Interviewer: How does a nanobody grip a patch of strands and loops where greasy side chains are interspersed with polar and charged ones? That is the problem posed by this dirigent protein from Cyperoideae.

The target sequence: MAMSNSLYLLCLLHLLPLTSVSGSFGTLEEKQTHIKLYFHEIISGPNETSFIVAGPNLTSHVFGDIVIFDNALREGPDPSSKLIGRAQGTSILASQTDQSVLTAINFVFTQGRINGSTIALFGRVSASDTTAERTVIGGNGLFRMARGYAISSVVNASTESYIIEFNFHLIHY

The starting nanobody: QVQLVESGGGLVQPGRSLRLSCAASGYTIRGAYLAWYRQAPGKQRELVASIIPFAGIYYADSVKGRFTISRDNGKNTVYLQMNSLKPEDTAVYYCNVKRPDYWGQGTQVTVSS

A model of the two together, with the target as the first chain:
């Protein structure tokens, strides 16, 4: 049986007849948080927030190109919605065969009780899909030691901009 | 010289399908921001569908589930499959790419009984 595979565990069970001991190491209590927010990218016109900055072709997205961006984060998909932070990061056209893009994004919050906190997102997006999942690899402030994922989709667009809804599902302490 | 040439438009009855094509020359569509817009008589031009390199595919609410944008990088061509067509889909359809911003001349789609 599984308990017979650990003489140490069997010894502990015999030596713990008096009390169960429970504790956490440190003061870390697990929290689960869901965040919905809207990422507003401006891709043309005088107020562009996203640029190809390096690579073989600075006018169209090809393998080897590097994009940098600093996009508004808002509570809603309307461009007049309340600003809550900035998404600052890079997209790298790292696939030779498909249209996928590797992204690294820091979600920097500037409003509310999460002001000053960040969420770090890393992962691949395929341009052939209507939704994407990427990994939360960390955070700071209220999101220190965060893990989880985000689901994103384009939910609105204009001639100059794209609005992406992010749904974060976090475990943090 | 960049050219975007749309084709595949026409007159169809409600409920039928059309497939629009946009052949690009002088511009490589691989990795590009690709879009279909439409403009009905007396209306503003509206975005119908787009492929966004870092974010995926967008569809306007009015066409979700009925229209599909796609591309063939080997043929350097963008497509719009339009199923379950309605009279309100009647418009001139334009192919568009960004960076730089280029437009085709458009193809007419008319849906009437």
């Amino acid at each position: 049986m599984a308990m017979s595979n650990s003489l140490y565990l069997l010894c502990l069970l015999h030596l713990l007849p008096l009390t169960s001991v429970s504790g956490s190491f440190g003061t870390l209590e697990e929290k689960q948080t869901h965040i919905k927010l809207y990422f507003h990218e401006i891709i043309s016109g005088p107020n562009e927030t996203s640029f190809i900055v390096a690579g073989p072709n600075l006018t169209s997205h090809v393998f080897g190109d590097i994009v940098i961006f600093d996009n508004a984060l808002r509570e809603g998909p309307d461009p007049s919605s309340k600003l809550i932070g900035r998404a600052q990061g890079t997209s790298i056209l790292a696939s030779q065969t498909d249209q996928s893009v590797l992204t690294a994004i820091n979600f920097v919050f500037t409003q509310g009780r999460i002001n000053g906190s960040t969420i770090a997102l890393f992962g691949r997006v395929s341009a052939s899909d209507t939704t994407a999942e990427r990994t939360v690899i960390g955070g700071n402030g209220l999101f220190r030691m965060a893990r989880g994922y985000a689901i994103s989709s384009v939910v609105n667009a204009s001639t100059e901009s794209y609005i992406i809804e992010f749904n974060f599902h976090l475990i943090h302490y | 010289q960049v050219q975007l040439v749309e084709s595949g438009g026409g007159l169809v009855q409600p409920g039928r399908s059309l497939r629009l094509s946009c052949a690009a020359s002088g511009y490589t569509i691989r990795g590009a921001y690709l879009a279909w817009y439409r403009q009905a008589p007396g209306k503003q031009r509206e975005l119908v569908a787009s492929i966004i390199p870092f974010a995926g595919i967008y569809y306007a609410d009015s066409v979700k589930g009925r229209f599909t944008i796609s591309r063939d990088n080997g043929k350097n061509t963008v497509y719009l499959q339009m199923n379950s067509l309605k009279p309100e889909d009647t418009a001139v359809y334009y192919c568009n790419v960004k960076r730089p911003d280029y437009w085709g001349q458009g193809t007419q789609v008319t849906v009437s009984s």

Designer: It has to bury apolar surface without leaving polar groups short of partners. Every structure and outcome here is computed, and none is measured in an assay. Numbering runs sequentially along each chain, with no antibody scheme.

Interviewer: Would the binder's Phe54→Lys, in CDR2, make a stronger or a weaker candidate?

Designer: Far weaker, the predictions say. Phe54 rests against the target's Glu41 and Val101, whereas the lysine variant has no reliable pose. Despite the nearby acid, burying a charge here probably costs too much.

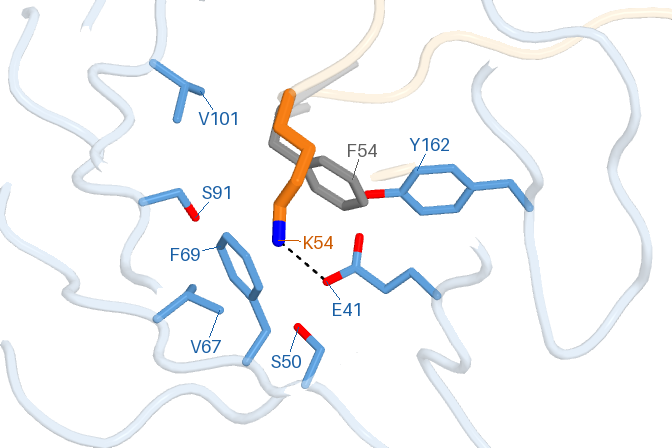
Phe54→Lys near the target's Glu41 and Val101, with the old side chain gray, the new one orange and target residues blue. Here and below, any dashes link polar atoms that lie close in one sampled model; only those that persist from model to model count as bonds in the text.

Interviewer: Is the effect of Ile57→Tyr, also in CDR2, positive, negative or null?

Designer: Negative for predicted affinity. Ile57 lies against the target's Ser128 and Thr130 and shares a backbone hydrogen bond with Asp129. With tyrosine, the model cannot place the binder confidently. The ring may be too bulky for that close approach.

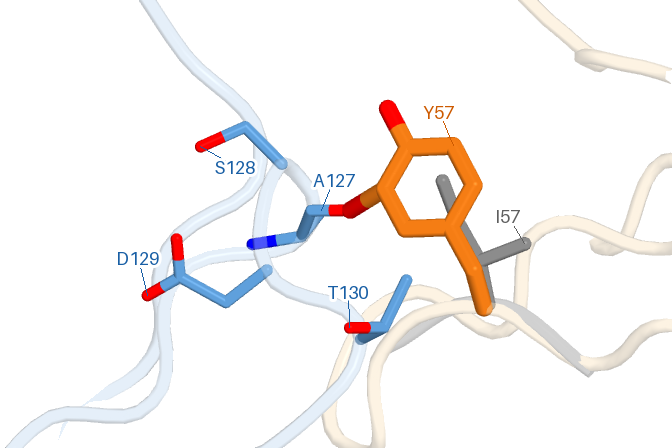
Ile57→Tyr beside target residues Ser128, Asp129 and Thr130.

Interviewer: How does Ser50→Met in the binder's CDR2 compare with the best design so far?

Designer: It probably outperforms it. Serine makes no consistent target contact, while methionine reaches the target's Ala157. A longer, flexible, apolar side chain plausibly fills empty space. Met50 is carried forward.

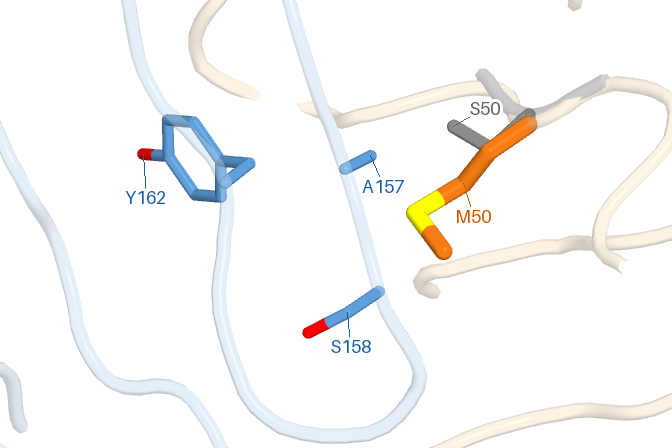
Ser50→Met with target residues Ala157, Ser158 and Tyr162.

Interviewer: What is the net effect of Pro53→Ser in CDR2?

Designer: A net loss in predicted binding. Proline here only grazes the target's His61, Gln99, Val101 and Ala127, and serine grazes all but Val101. Elsewhere, binder Tyr33 leaves target Tyr162, and binder Arg99 loses a salt bridge to target Glu48. Proline's rigidity may hold the loop in shape.

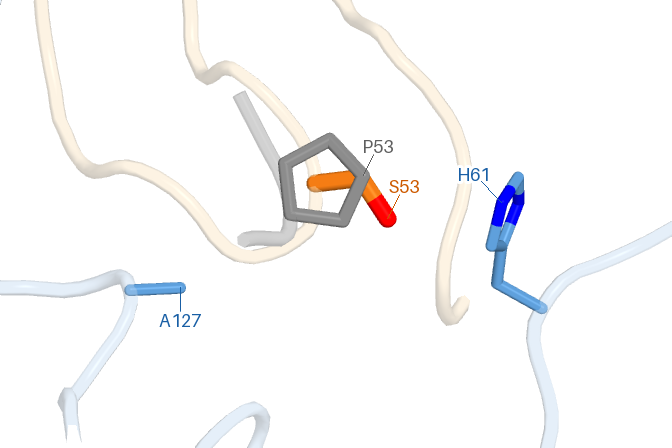
Pro53→Ser near the target's His61 and Ala127.

Interviewer: Up, down or flat after Gly56→Ala in the same loop?

Designer: Down, as modelled. Glycine skims the target's Ser126, Ala127 and Asp129. Alanine settles against Thr130 and Thr131, but binder Ala55 comes off target Tyr162 and the Arg99 salt bridge goes. Even a methyl group seems to displace the loop.

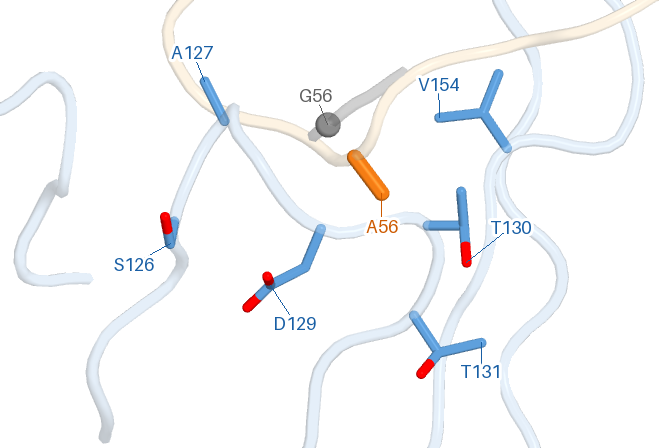
Gly56→Ala among target residues Ser126, Ala127, Asp129, Thr130 and Thr131.

Interviewer: Does Gly31→Ser, in CDR1, bind any worse?

Designer: No, about equally in the prediction. Glycine's backbone hydrogen-bonds to the target's His61 and Gln99. Serine gives up those bonds and just brushes Leu93, while binder Tyr37 gains contact with target Thr159. The changes may cancel, and Gly31 stays.

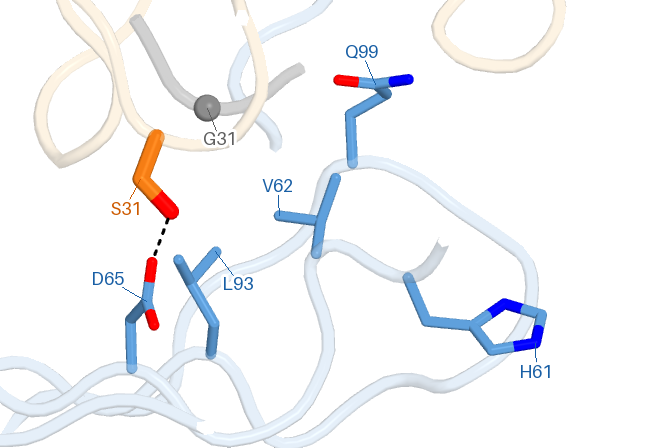
Gly31→Ser near the target's His61, Leu93 and Gln99.

Interviewer: Is Tyr58→Leu, in CDR2, a stronger or a weaker candidate?

Designer: Weaker, by prediction. Tyrosine lies along the target strand from Val154 to Ala157. Leucine falls short of Ala157, and the binder's framework Leu47 loses that residue too. A broad ring appears to cover the strand better.

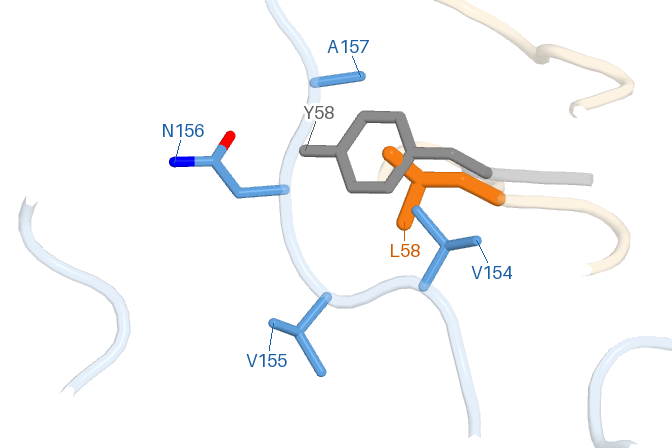
Tyr58→Leu along target residues Val154 to Ala157.

Interviewer: Is Gly31→Asn positive, negative or null?

Designer: Essentially null for computed affinity. Asparagine trades glycine's backbone hydrogen bonds for packing against the target's His61 and Leu93. As with serine, the position seems to accept a small polar residue without profiting, so glycine remains.

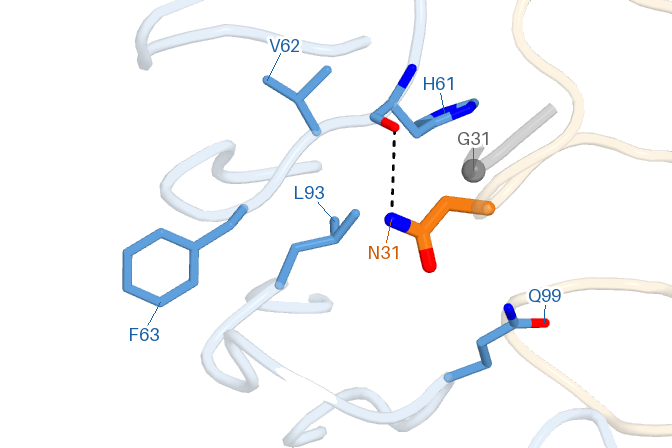
Gly31→Asn with the target's His61, Leu93 and Gln99.

Interviewer: How does Tyr59→Phe, in CDR2, measure up to the best design so far?

Designer: It probably matches it. Either ring sits against the target's Thr130, which suggests the hydroxyl adds little. Binder Arg30 gains a hydrogen bond to the backbone of target Gln96, with no evident benefit. Tyr59 stays.

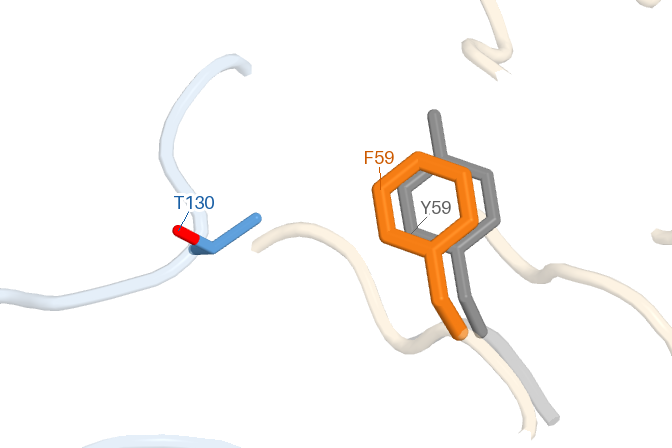
Tyr59→Phe beside the target's Thr130.

Interviewer: What is the net effect of Phe54→Leu?

Designer: A large gain in predicted binding. In the best design so far, phenylalanine contacts the target's His61, Val67, Ser91 and Val101. Leucine keeps only His61 and Val67, but binder Pro53 now presses against target His61 and Gln99. A smaller side chain that is still apolar may let the loop seat more snugly. Leu54 joins Met50.

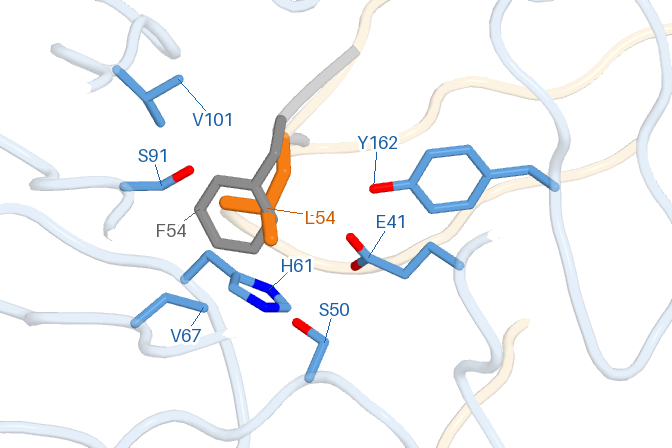
Phe54→Leu among target residues His61, Val67, Ser91 and Val101.

Interviewer: Up, down or flat after Leu54→Gly?

Designer: Sharply down, in the model. Leucine's packing on the target's His61 and Val67 gives way to faint contacts around Val101 and Val125. Binder Gly31 loses its backbone-to-backbone bond with His61, and Pro53 comes off Gln99. New contacts from binder Arg30, Tyr37 and Ile57 do not compensate. The spot evidently needs some apolar bulk.

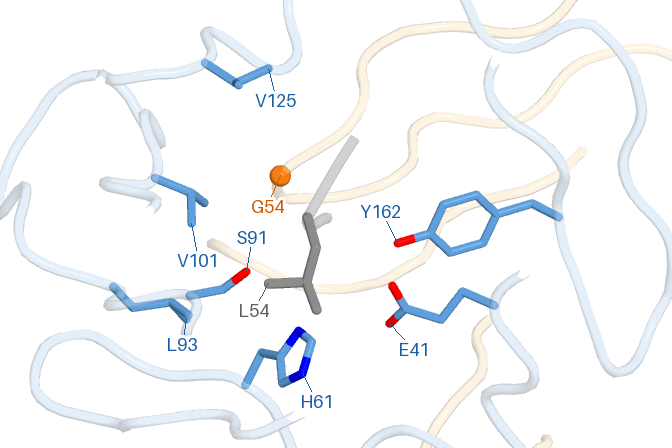
Leu54→Gly with the target's His61, Val101 and Val125.

Interviewer: Does Pro53→Thr bind any worse?

Designer: Yes, it is expected to bind far worse. Threonine keeps the target's His61 but loses Gln99, although binder Leu54 picks up target Val101. That modest shift hardly explains the size of the drop. As with serine, losing proline's backbone constraint may be the cause.

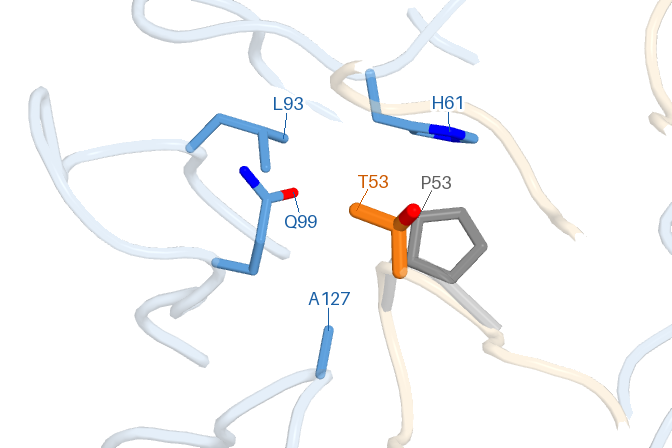
Pro53→Thr near the target's His61 and Gln99.

Interviewer: Would Gly56→Glu be stronger or weaker?

Designer: Much weaker, the model suggests. Glycine sits lightly against the target's Ser126, Ala127 and Asp129, and glutamate yields no trustworthy pose. Together with alanine, this points to a lack of room, or to a turn that needs glycine.

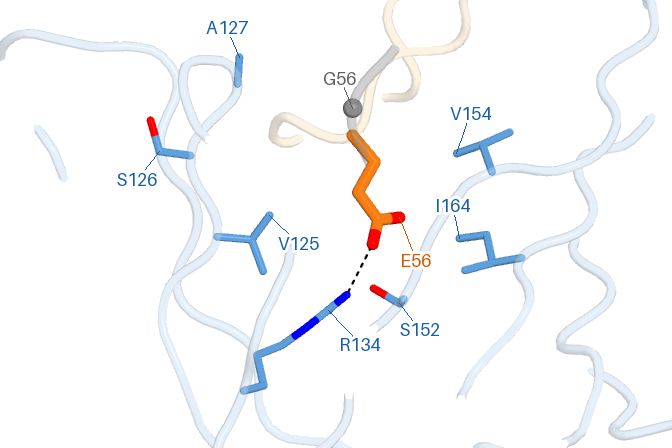
Gly56→Glu near target residues Val125, Ser126, Ala127 and Arg134.

Interviewer: Is Tyr58→Ser positive, negative or null?

Designer: Strongly negative for predicted affinity. Of the target stretch from Val154 to Ala157, serine holds only Val154, and binder Pro53 slips off target Gln99. With leucine's result, this suggests that the less of the strand is covered, the greater the loss.

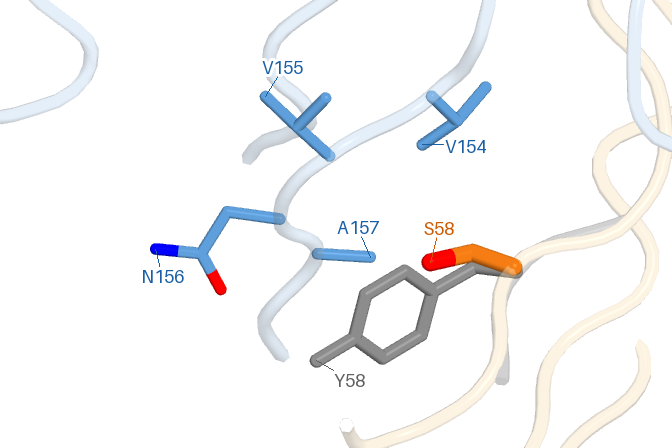
Tyr58→Ser beside the target's Val154 to Ala157.

Interviewer: How does Lys98→Asp, in CDR3, compare with the best design so far?

Designer: It probably outperforms it. Lysine leans on the target's Thr159, while aspartate scarcely reaches Thr59 and Ser60. Binder Tyr37 now meets Thr159 and Met50 meets target Ser158, though the Arg99 salt bridge to Glu48 is lost. The shorter side chain may let those other residues close in, and the contacts show no clear role for its charge. Asp98 is kept.

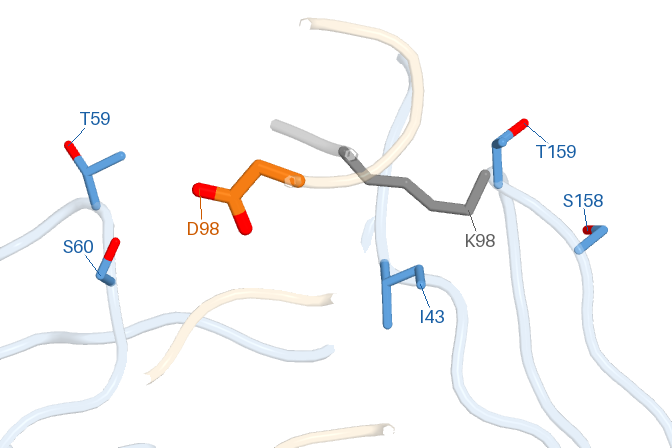
Lys98→Asp with target residues Thr59, Ser60, Ser158 and Thr159.

Interviewer: What is the net effect of Ala55→Gly in CDR2?

Designer: A net loss in computed binding. Alanine's methyl rests on the target's Tyr162. Glycine only skims that ring and Val125, Val154 and Ile164, and binder Tyr37 loses its packing on target Thr159. The methyl probably fills a small apolar recess, so Ala55 stays.

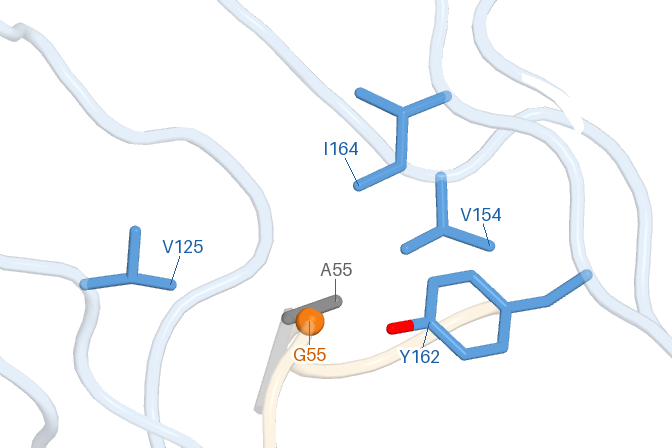
Ala55→Gly among the target's Val125, Val154, Tyr162 and Ile164.

Interviewer: Which design comes out best overall?

Designer: The one carrying the mutations Ser50→Met, Phe54→Leu and Lys98→Asp. It is predicted to bind far better than the starting nanobody, with a confidently modelled interface.

Its sequence: QVQLVESGGGLVQPGRSLRLSCAASGYTIRGAYLAWYRQAPGKQRELVAMIIPLAGIYYADSVKGRFTISRDNGKNTVYLQMNSLKPEDTAVYYCNVDRPDYWGQGTQVTVSS

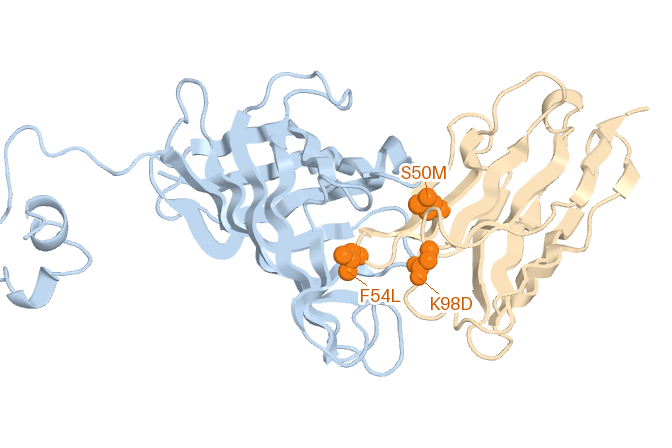
The final complex, with the target pale blue, the binder pale orange and the side chains that differ from the start as orange spheres.

Interviewer: What does this target want from a binder?

Designer: The predictions favor an interface carried mainly by CDR2. Binder position 54 suits a medium apolar side chain against target His61 and Val67. Position 58 suits a broad ring along target Val154 to Ala157, and position 55 a methyl on target Tyr162. Pro53 and Gly56 appear to shape the loop, while Ile57 pairs its backbone with target Asp129.

Near the target's Ser158 and Thr159, the predictions prefer methionine to serine at binder position 50 and aspartate to lysine at 98. Binder Tyr33 and Arg99 both contact target Ile43, though no trial tests them. Position 31 tolerates serine or asparagine, and 59 takes phenylalanine as readily as tyrosine.

The changes they disfavor are lysine or glycine at 54, serine or threonine at 53, a side chain at 56, a bulky ring at 57, and trimming 55 or 58.